# Varying a nanobody against the Veg protein

The surface this nanobody covered on Veg, a protein from Bacillota, ran along an N-terminal helix, across the neighbouring strands and out to the C-terminal tail. It offered a mixture of acidic, basic and hydrophobic side chains.

Target sequence: MPDYNAIGEIKDSLEQCVGKKIKLKANGGRKKVIEKEGILENTYPSLFIIRVDESSFSQRFTFNYADVLTKTVELTLIDDKQWNLAAK

Starting nanobody: DVQLQESGGGLVQAGGSLRLSCAASGSILNMIAAGWWRQAPGKEREFVARISVDGITTLADSVKGRFTISIDSAENTLALQMNRLKPEDTAVYYCFALRKHLYWGQGTQVTVSS

The predicted pose of the binder on its target:
């Protein structure tokens, strides 16, 4: 029950970030950790795409919104404004 | 391991105002978004408000013109100003923040009596 609303919120939040620079950290399996910086290229109803541009080619990584919820992928804005909830 | 905690809920008469606050137990920097959802008895949770990159705010149609979402820069807390409250605004209000993970608060009860 909370997971359904959570997935919807992740989708809606990411839709507002299309075009922004994102740091991606994902588990690639067998102790592989993928850590890349890219652009949130697009969001679709069940998935989103991050484009990582290299000097001679581009890679695209596809994830489900549930991957954010389950912490399979972690996303952080890179070029952000001062967006803080601070501890007191 | 960061936890969110809402405050400012309570009982208010229709037409009244309340200001909800959401504080974090640790710093959450470089957020993708933060906001509020609510759940009335016997109903599904519904979106209330979000503030996202560049300070863009989004409000549910049912609260536009009455509610305002903001980040209090002096306190570094998320706030929801609720004006002209109606009985249908009665619900448990949950704050959220999205950074690496989606964090949810425990909820605060808002009751609007007629």
């Amino acid at each position: 029950m909370p997971d359904y609303n959570a997935i919807g919120e992740i989708k809606d939040s990411l839709e507002q970030c299309v075009g922004k620079k994102i740091k991606l950290k994902a588990n690639g399996g067998r102790k592989k950790v993928i850590e890349k910086e890219g652009i949130l290229e697009n969001t679709y109803p069940s998935l989103f795409i991050i484009r990582v541009d290299e000097s001679s080619f581009s890679q695209r990584f596809t994830f489900n919104y549930a991957d954010v919820l389950t912490k399979t992928v972690e996303l952080t804005l890179i070029d952000d404004k001062q967006w803080n909830l601070a501890a007191k | 391991d960061v936890q969110l905690q809402e405050s400012g809920g309570g009982l208010v008469q229709a037409g009244g105002s309340l200001r909800l606050s959401c504080a974090a137990s640790g710093s959450i920097l470089n957020m993708i978004a933060a906001g509020w959802w609510r759940q009335a008895p016997g109903k599904e949770r519904e979106f209330v408000a979000r503030i996202s990159v560049d300070g863009i705010t989004t409000l549910a149609d049912s609260v536009k013109g009455r509610f305002t979402i903001s980040i209090d820069s002096a306190e570094n807390t998320l706030a929801l100003q609720m004006n002209r409250l109606k009985p249908e605004d009665t619900a448990v209000y949950y704050c959220f923040a999205l950074r690496k993970h989606l964090y949810w608060g425990q909820g605060t009860q808002v009751t609007v009596s007629s």

Residues are numbered sequentially along each chain, not by an antibody scheme. All structures and binding effects here were computed rather than measured, so they may be mistaken. Each variant was built on the current lead, the best design up to that point, and compared with it. All mutations were in the binder.

## The hydrophobic patch and the target's tail

The first variant combined I32T, F96L and R99L, and its predicted affinity decreased sharply. In the starting design, CDR1 Ile32 had rested against target Ser13, Leu14, Leu75 and Leu77. In CDR3, Phe96 had leaned on target Glu9, while Arg99 only grazed target Leu75 and Thr76. The variant could not be placed reliably on Veg. A small, polar threonine may have suited the leucine-rich patch poorly, though any of the three mutations could have contributed.

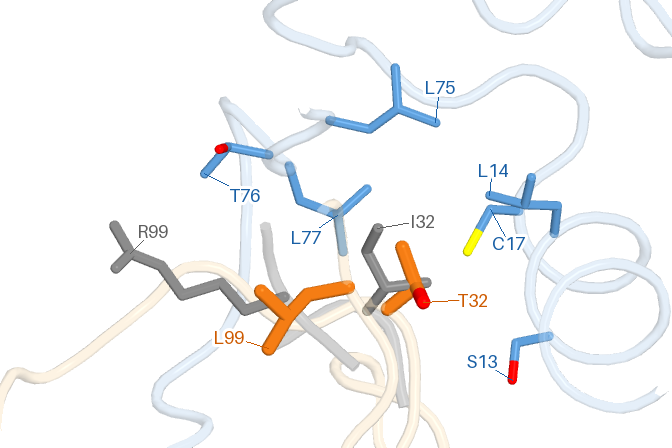
I32T and R99L overlaid on the earlier pose, with old side chains in gray, new ones in orange and target residues, including Leu14, Leu75 and Leu77, in blue. The close-ups each come from a single predicted structure, whose polar contacts are dashed; a bond that most other predictions lack is treated as absent in the text.

For S27Y, N30K and F96Y together, the predicted effect was strongly negative. In CDR1, Tyr27 lay against target Ala86, which serine had only brushed. Lys30 touched target Gln82 and made a backbone hydrogen bond to Asn84, replacing asparagine's backbone pairing with target Trp83. The binder's Tyr96 added a hydrogen bond to target Glu9. These plausible contacts did not explain the decline.

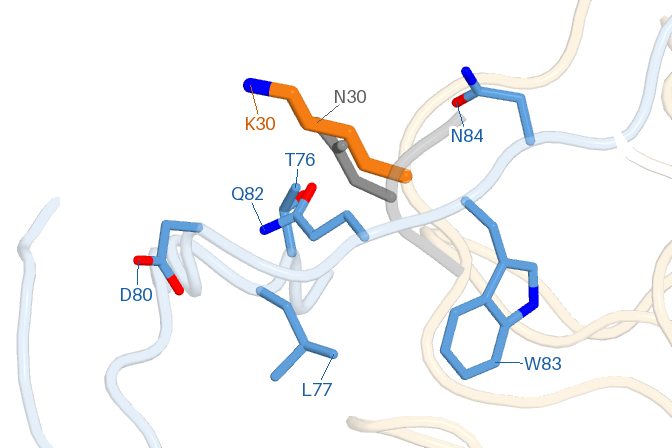
N30K beside target Gln82, Trp83 and Asn84.

Combining N30K, A33D and G55M also produced a large decrease in predicted affinity. Besides replacing the binder's Asn30, it enlarged two small residues: CDR1 Ala33, just within reach of target Ser13 and Trp83, and CDR2 Gly55, at the edge of that tryptophan. No dependable complex emerged. Crowding or a partly buried aspartate might have been responsible, and the starting design remained the current lead.

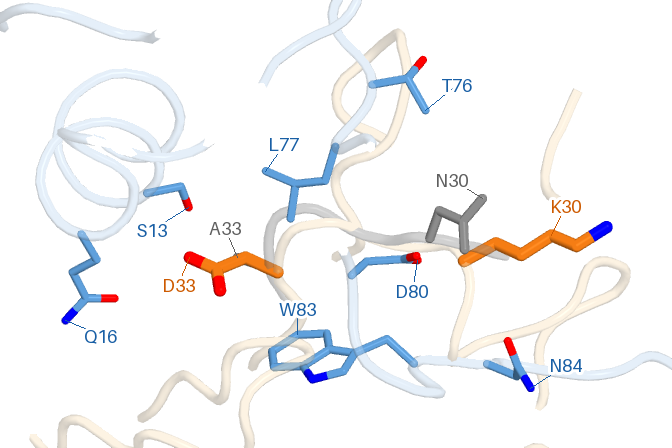
N30K and A33D overlaid on the earlier pose, near target Ser13, Trp83 and Asn84.

## The N-terminal helix and the adjoining strands

R50N, made alone, had a strongly negative predicted effect. Arg50 in CDR2 had formed salt bridges with target Glu9 and Asp12 and lain against Asp12 and Ser13. Those acids sit about one helical turn apart, where a long, positive side chain can reach both. Asparagine is shorter and neutral, which probably explains why the variant's position on the target became uncertain.

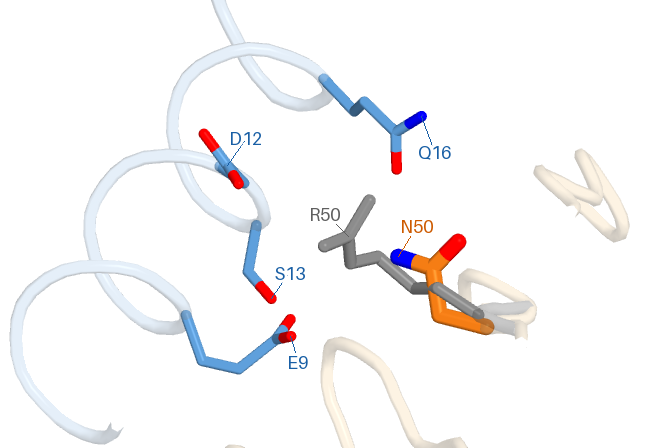
R50N overlaid on the earlier pose, facing target Glu9, Asp12 and Ser13.

With I32F, predicted affinity increased. The CDR1 phenylalanine kept isoleucine's contacts with target Leu14, Leu75 and Leu77, left Ser13, and reached Cys17, Ile22 and Thr76. Its broad ring appeared to fill the hydrophobic space between helix and strands more completely. CDR2 gave up a little, as Ser52 lost its hydrogen bond to target Gln16 and Val53 lost touch with target Cys17 and Lys20. This variant became the current lead.

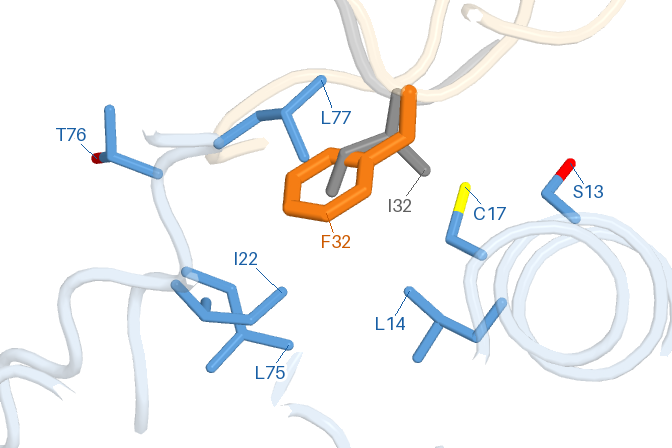
I32F among target Leu14, Cys17, Ile22, Leu75, Thr76 and Leu77.

The pair L29M and L98K lowered predicted affinity steeply. CDR1 Leu29 had touched target Asn84 in the tail, and CDR3 Leu98 had met target Ile10 on the helix. The variant had no trustworthy binding arrangement. Bringing a charged lysine up to an isoleucine was the likelier problem, although the methionine was not tested separately.

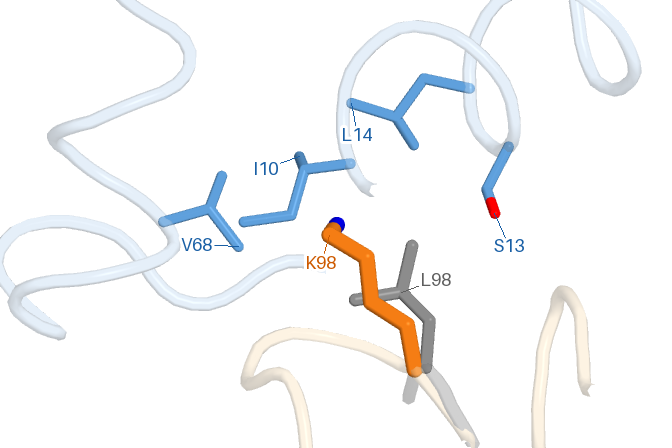
L98K overlaid on the earlier pose, near target Ile10, Leu14 and Val68.

The predicted effect of F96L alone was negative. Leucine still lay against target Glu9, as the CDR3 phenylalanine had, while the binder's Asn30 lost contact with target Gln82. The flat ring may have covered the glutamate's carbon chain better, but the contacts offered little explanation.

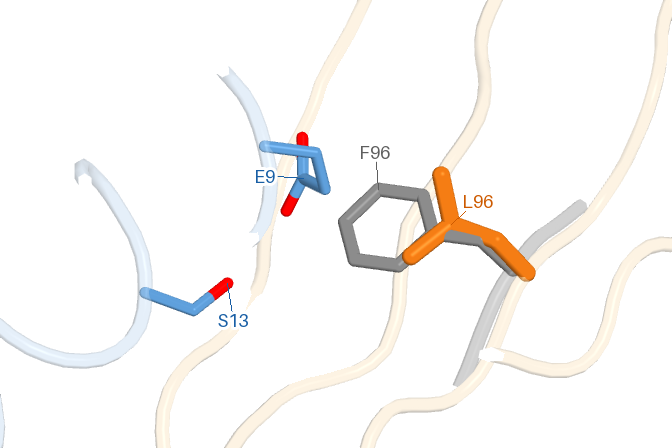
F96L next to target Glu9 and Ser13.

R50N was then tried on the lead carrying Phe32, and predicted affinity again decreased greatly. The binder's arginine had still been bridging target Glu9 and Asp12, and without it the model settled on no clear complex. The fuller hydrophobic contact nearby apparently could not compensate.

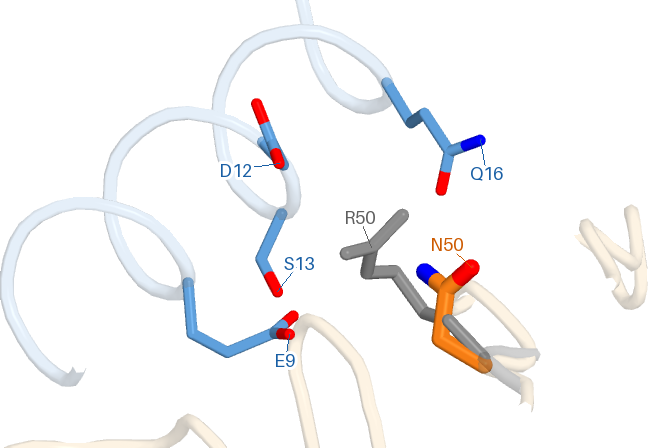
R50N overlaid on the pose of the Phe32 design, near target Glu9 and Asp12.

Reversing the charge with R50E gave a strongly negative predicted effect. A binder carboxylate now replaced the partner of target Glu9 and Asp12, and the placement was again unreliable. Repulsion was plausible, but since neutral asparagine also fared badly, losing the arginine was probably enough.

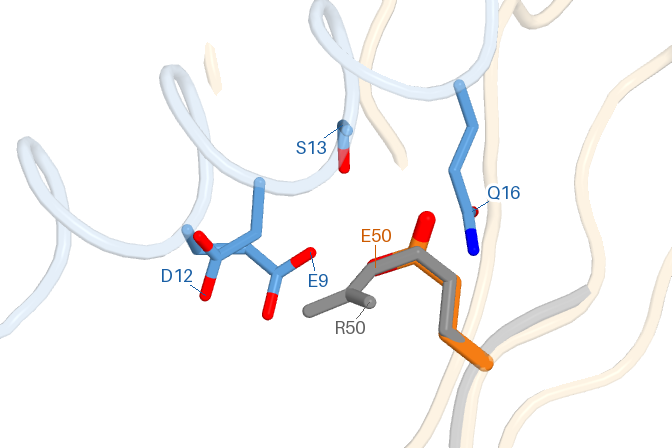
R50E overlaid on the earlier pose, opposite target Glu9 and Asp12.

A large decrease in predicted affinity followed V53I, F96K and H101E. In the current lead, binder Val53 touched target Leu77, Phe96 touched target Glu9, and CDR3 His101 lay against target Lys71 and Glu74. On paper, the new lysine could have paired with Glu9 and the new glutamate with Lys71. Yet no credible complex formed, a reminder that nearby opposite charges do not guarantee a fit.

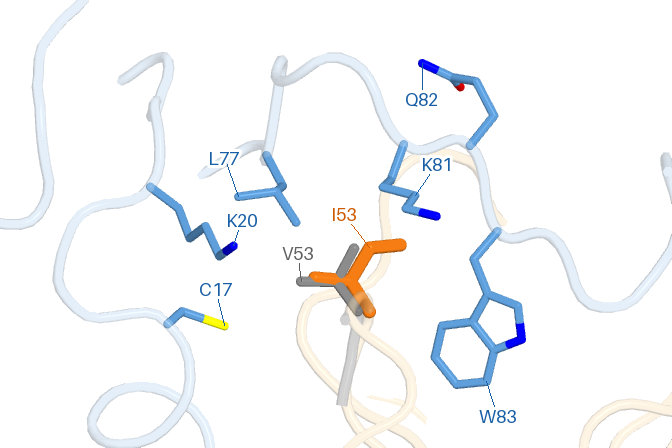
V53I near target Cys17, Lys20, Leu77 and Trp83.

## The CDR2 rim and the CDR3 face

V53H with D54G had a positive predicted effect. Where the CDR2 valine had met only target Leu77, histidine also lay against Lys20 and Trp83 and hydrogen-bonded to Trp83 and the backbone of Lys81. A ring with polar nitrogens seemed well matched to this partly polar rim. Gly54 gave up aspartate's salt bridge with target Lys20 and just skimmed Trp83 and Asn84. The binder's Ser52 regained its hydrogen bond to target Gln16, while CDR1 lost contacts with the tail. Neither mutation could be credited alone, and both passed into the current lead.

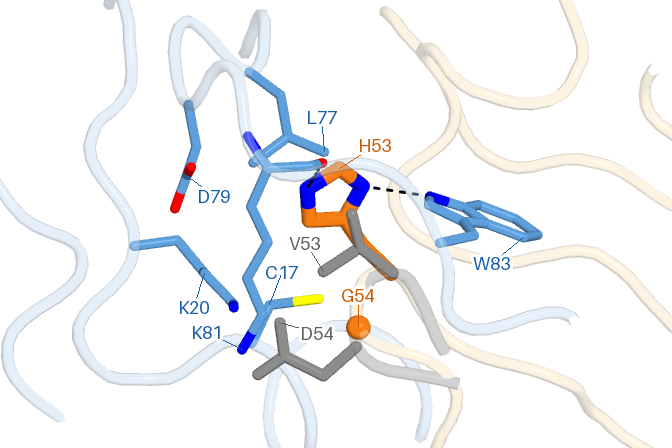
V53H and D54G near target Lys20, Leu77, Lys81 and Trp83.

Predicted affinity fell heavily with L98Q. The CDR3 leucine had by now been nestling against both target Ile10 and Leu14, and the glutamine variant could not be positioned with any certainty. Glutamine is similar in size, but its amide needs hydrogen-bond partners that those side chains cannot supply. This result, like the earlier lysine variant, suggested that the site preferred a nonpolar residue.

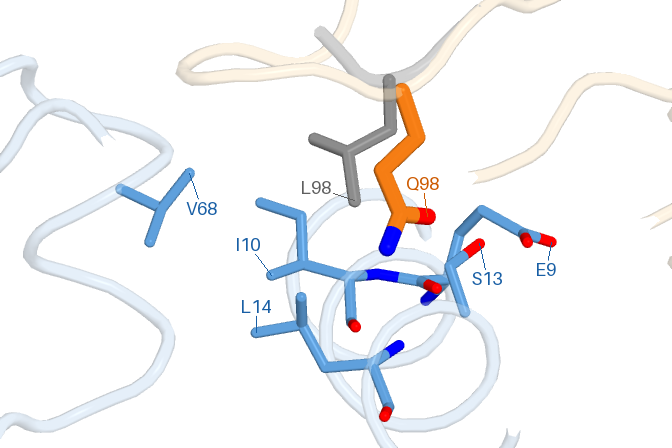
L98Q overlaid on the earlier pose, beside target Ile10 and Leu14.

Together, S52A, K100E and H101G increased predicted affinity. CDR2 Ala52 stayed against target Gln16 without serine's hydrogen bond. In CDR3, Glu100 still touched target Glu74 but lost lysine's salt bridge, and Gly101 only brushed target Val68 and Lys71, where histidine had rested on Lys71 and Glu74. The gains appeared elsewhere: binder Asp1 formed a salt bridge with target Lys71, and binder Tyr103 lay against that lysine and hydrogen-bonded to it. Removing the histidine may have opened access to Lys71, though no variant isolated this. All three mutations were carried forward.

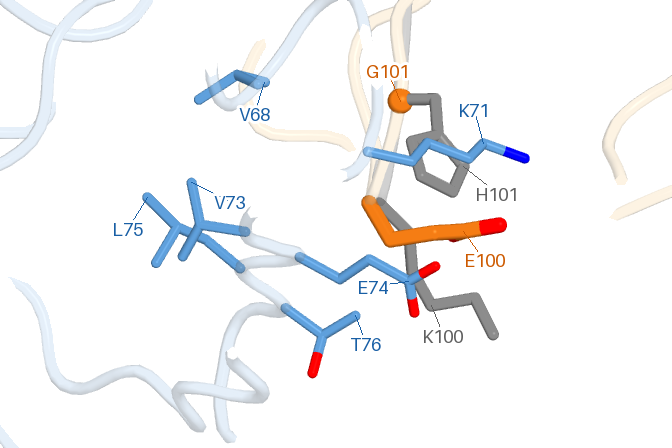
K100E and H101G near target Val68, Lys71 and Glu74.

## Contacts with the strands and the Lys71 loop

For F32S, H53Y and E100M, the predicted effect was severely negative. Binder Phe32 had filled the patch around target Leu14, Ile22 and Leu75, His53 had hydrogen-bonded to target Trp83, and Glu100 had touched target Glu74. The modelled complex was too uncertain to reveal new contacts. Serine would leave much of the hydrophobic patch empty, a likely cost, although the other mutations may have added to it.

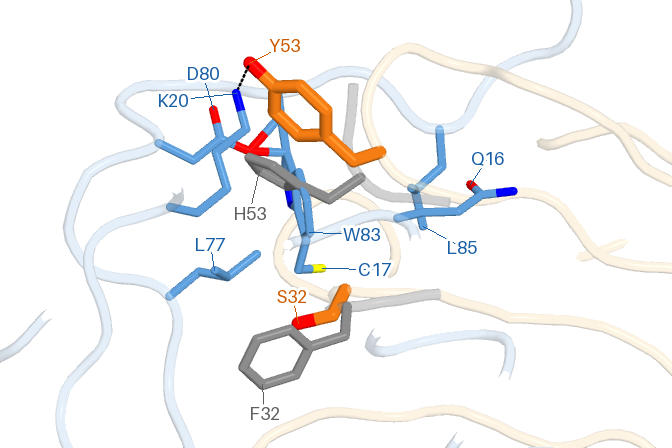
H53Y and F32S near target Cys17, Lys20, Leu77 and Trp83.

The variant with F32M, G55Y and Y103R showed a steep decrease in predicted affinity. Binder Met32 kept most of phenylalanine's partners but no longer reached target Leu14. Tyr55 hydrogen-bonded to target Lys20, whereas glycine had only skirted Trp83, and binder His53 no longer lay against that tryptophan. Arg103 replaced tyrosine's hydrogen bond to target Lys71 with a nearby like charge, and binder Glu100 sat close to the equally negative target Glu74. Repulsion and poorer packing may have outweighed new hydrogen bonds from binder Arg50 to target Gln16 and between the backbones of Glu100 and target Leu75.

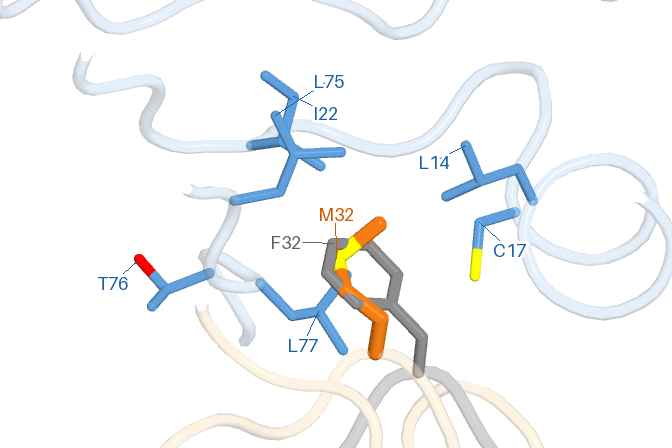
F32M among target Leu14, Cys17, Ile22, Leu75 and Leu77.

L98F and Y103F together had a large negative predicted effect. Binder Phe98 retained leucine's contacts with target Ile10 and Leu14 and extended to Ser13 and Val68. Phe103 stayed against target Lys71 but lacked the hydroxyl needed for a hydrogen bond. Some contacts formed elsewhere, while binder Ala33 and Arg50 lost touch with target Ser13, and Leu29 no longer rested on target Trp83. The bulkier residue 98 may have shifted the fit, or the missing hydroxyl may have mattered more.

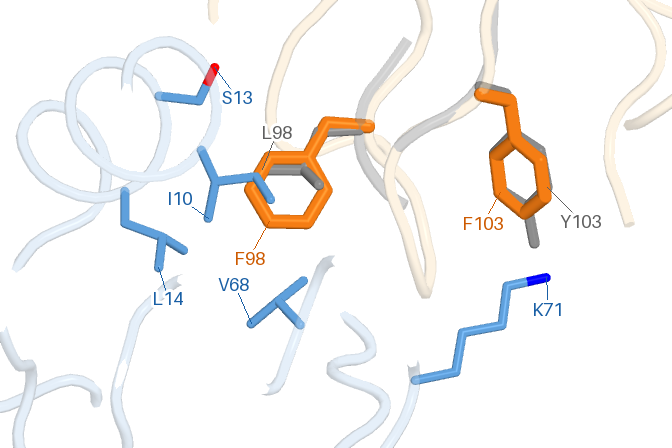
L98F and Y103F near target Ile10, Leu14, Val68 and Lys71.

## CDR1 along the tail

L29I decreased predicted affinity. The CDR1 leucine had lain against target Trp83 and made a backbone hydrogen bond to it, whereas isoleucine touched Asn84 instead. Binder Asn30 and Met31 picked up contacts with Trp83, and Tyr103 no longer lay against target Lys71. Isoleucine branches closer to the backbone, which may have changed how the loop met the tail.

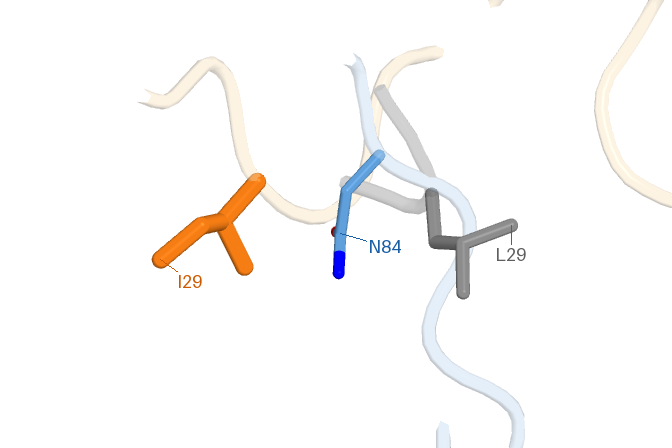
L29I beside target Asn84, with the earlier binder overlaid on the new pose.

## What the Veg surface favored

The best design overall carried I32F, S52A, V53H, D54G, K100E and H101G. Its predicted affinity was far above that of the start, and its interface was modelled with confidence.

Final nanobody: DVQLQESGGGLVQAGGSLRLSCAASGSILNMFAAGWWRQAPGKEREFVARIAHGGITTLADSVKGRFTISIDSAENTLALQMNRLKPEDTAVYYCFALREGLYWGQGTQVTVSS

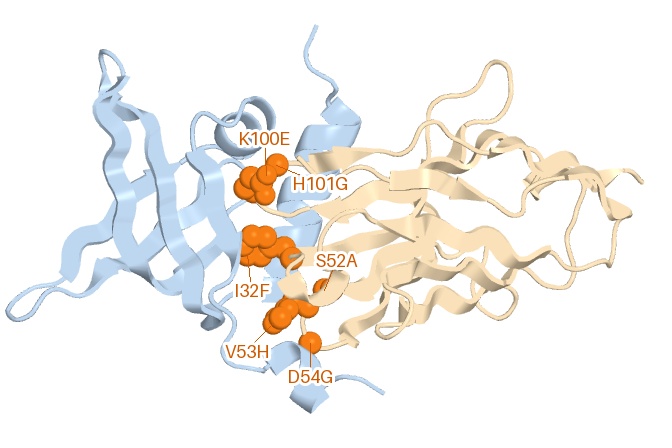
The whole final complex, with the target in pale blue, the binder in pale orange and side chains that differ from the start as orange spheres.

Single mutations gave the clearest guidance. The predictions favored a large aromatic residue at binder position 32, filling the patch formed by target Leu14, Cys17, Ile22, Leu75 and Leu77. Along the helix, they favored Arg50 opposite target Glu9 and Asp12, Phe96 against Glu9, and nonpolar Leu98 against Ile10 and Leu14. At the tail, they preferred leucine to isoleucine at binder position 29, beside target Trp83.

Evidence at the rim came from combined mutations and was less specific. It favored binder His53 with Gly54 near target Trp83, and Ala52, Glu100 and Gly101 as a set, with Asp1 and the hydroxyl-bearing Tyr103 engaging target Lys71. The predictions argued against removing the binder's Arg50 or making position 98 polar and, more tentatively, against shrinking residue 32 or placing a positive charge at 103. They did not reward salt bridges for their own sake: those with target Lys20 and Glu74 were lost in variants whose predicted affinity rose, while the bridges to the acidic helix remained in every lead.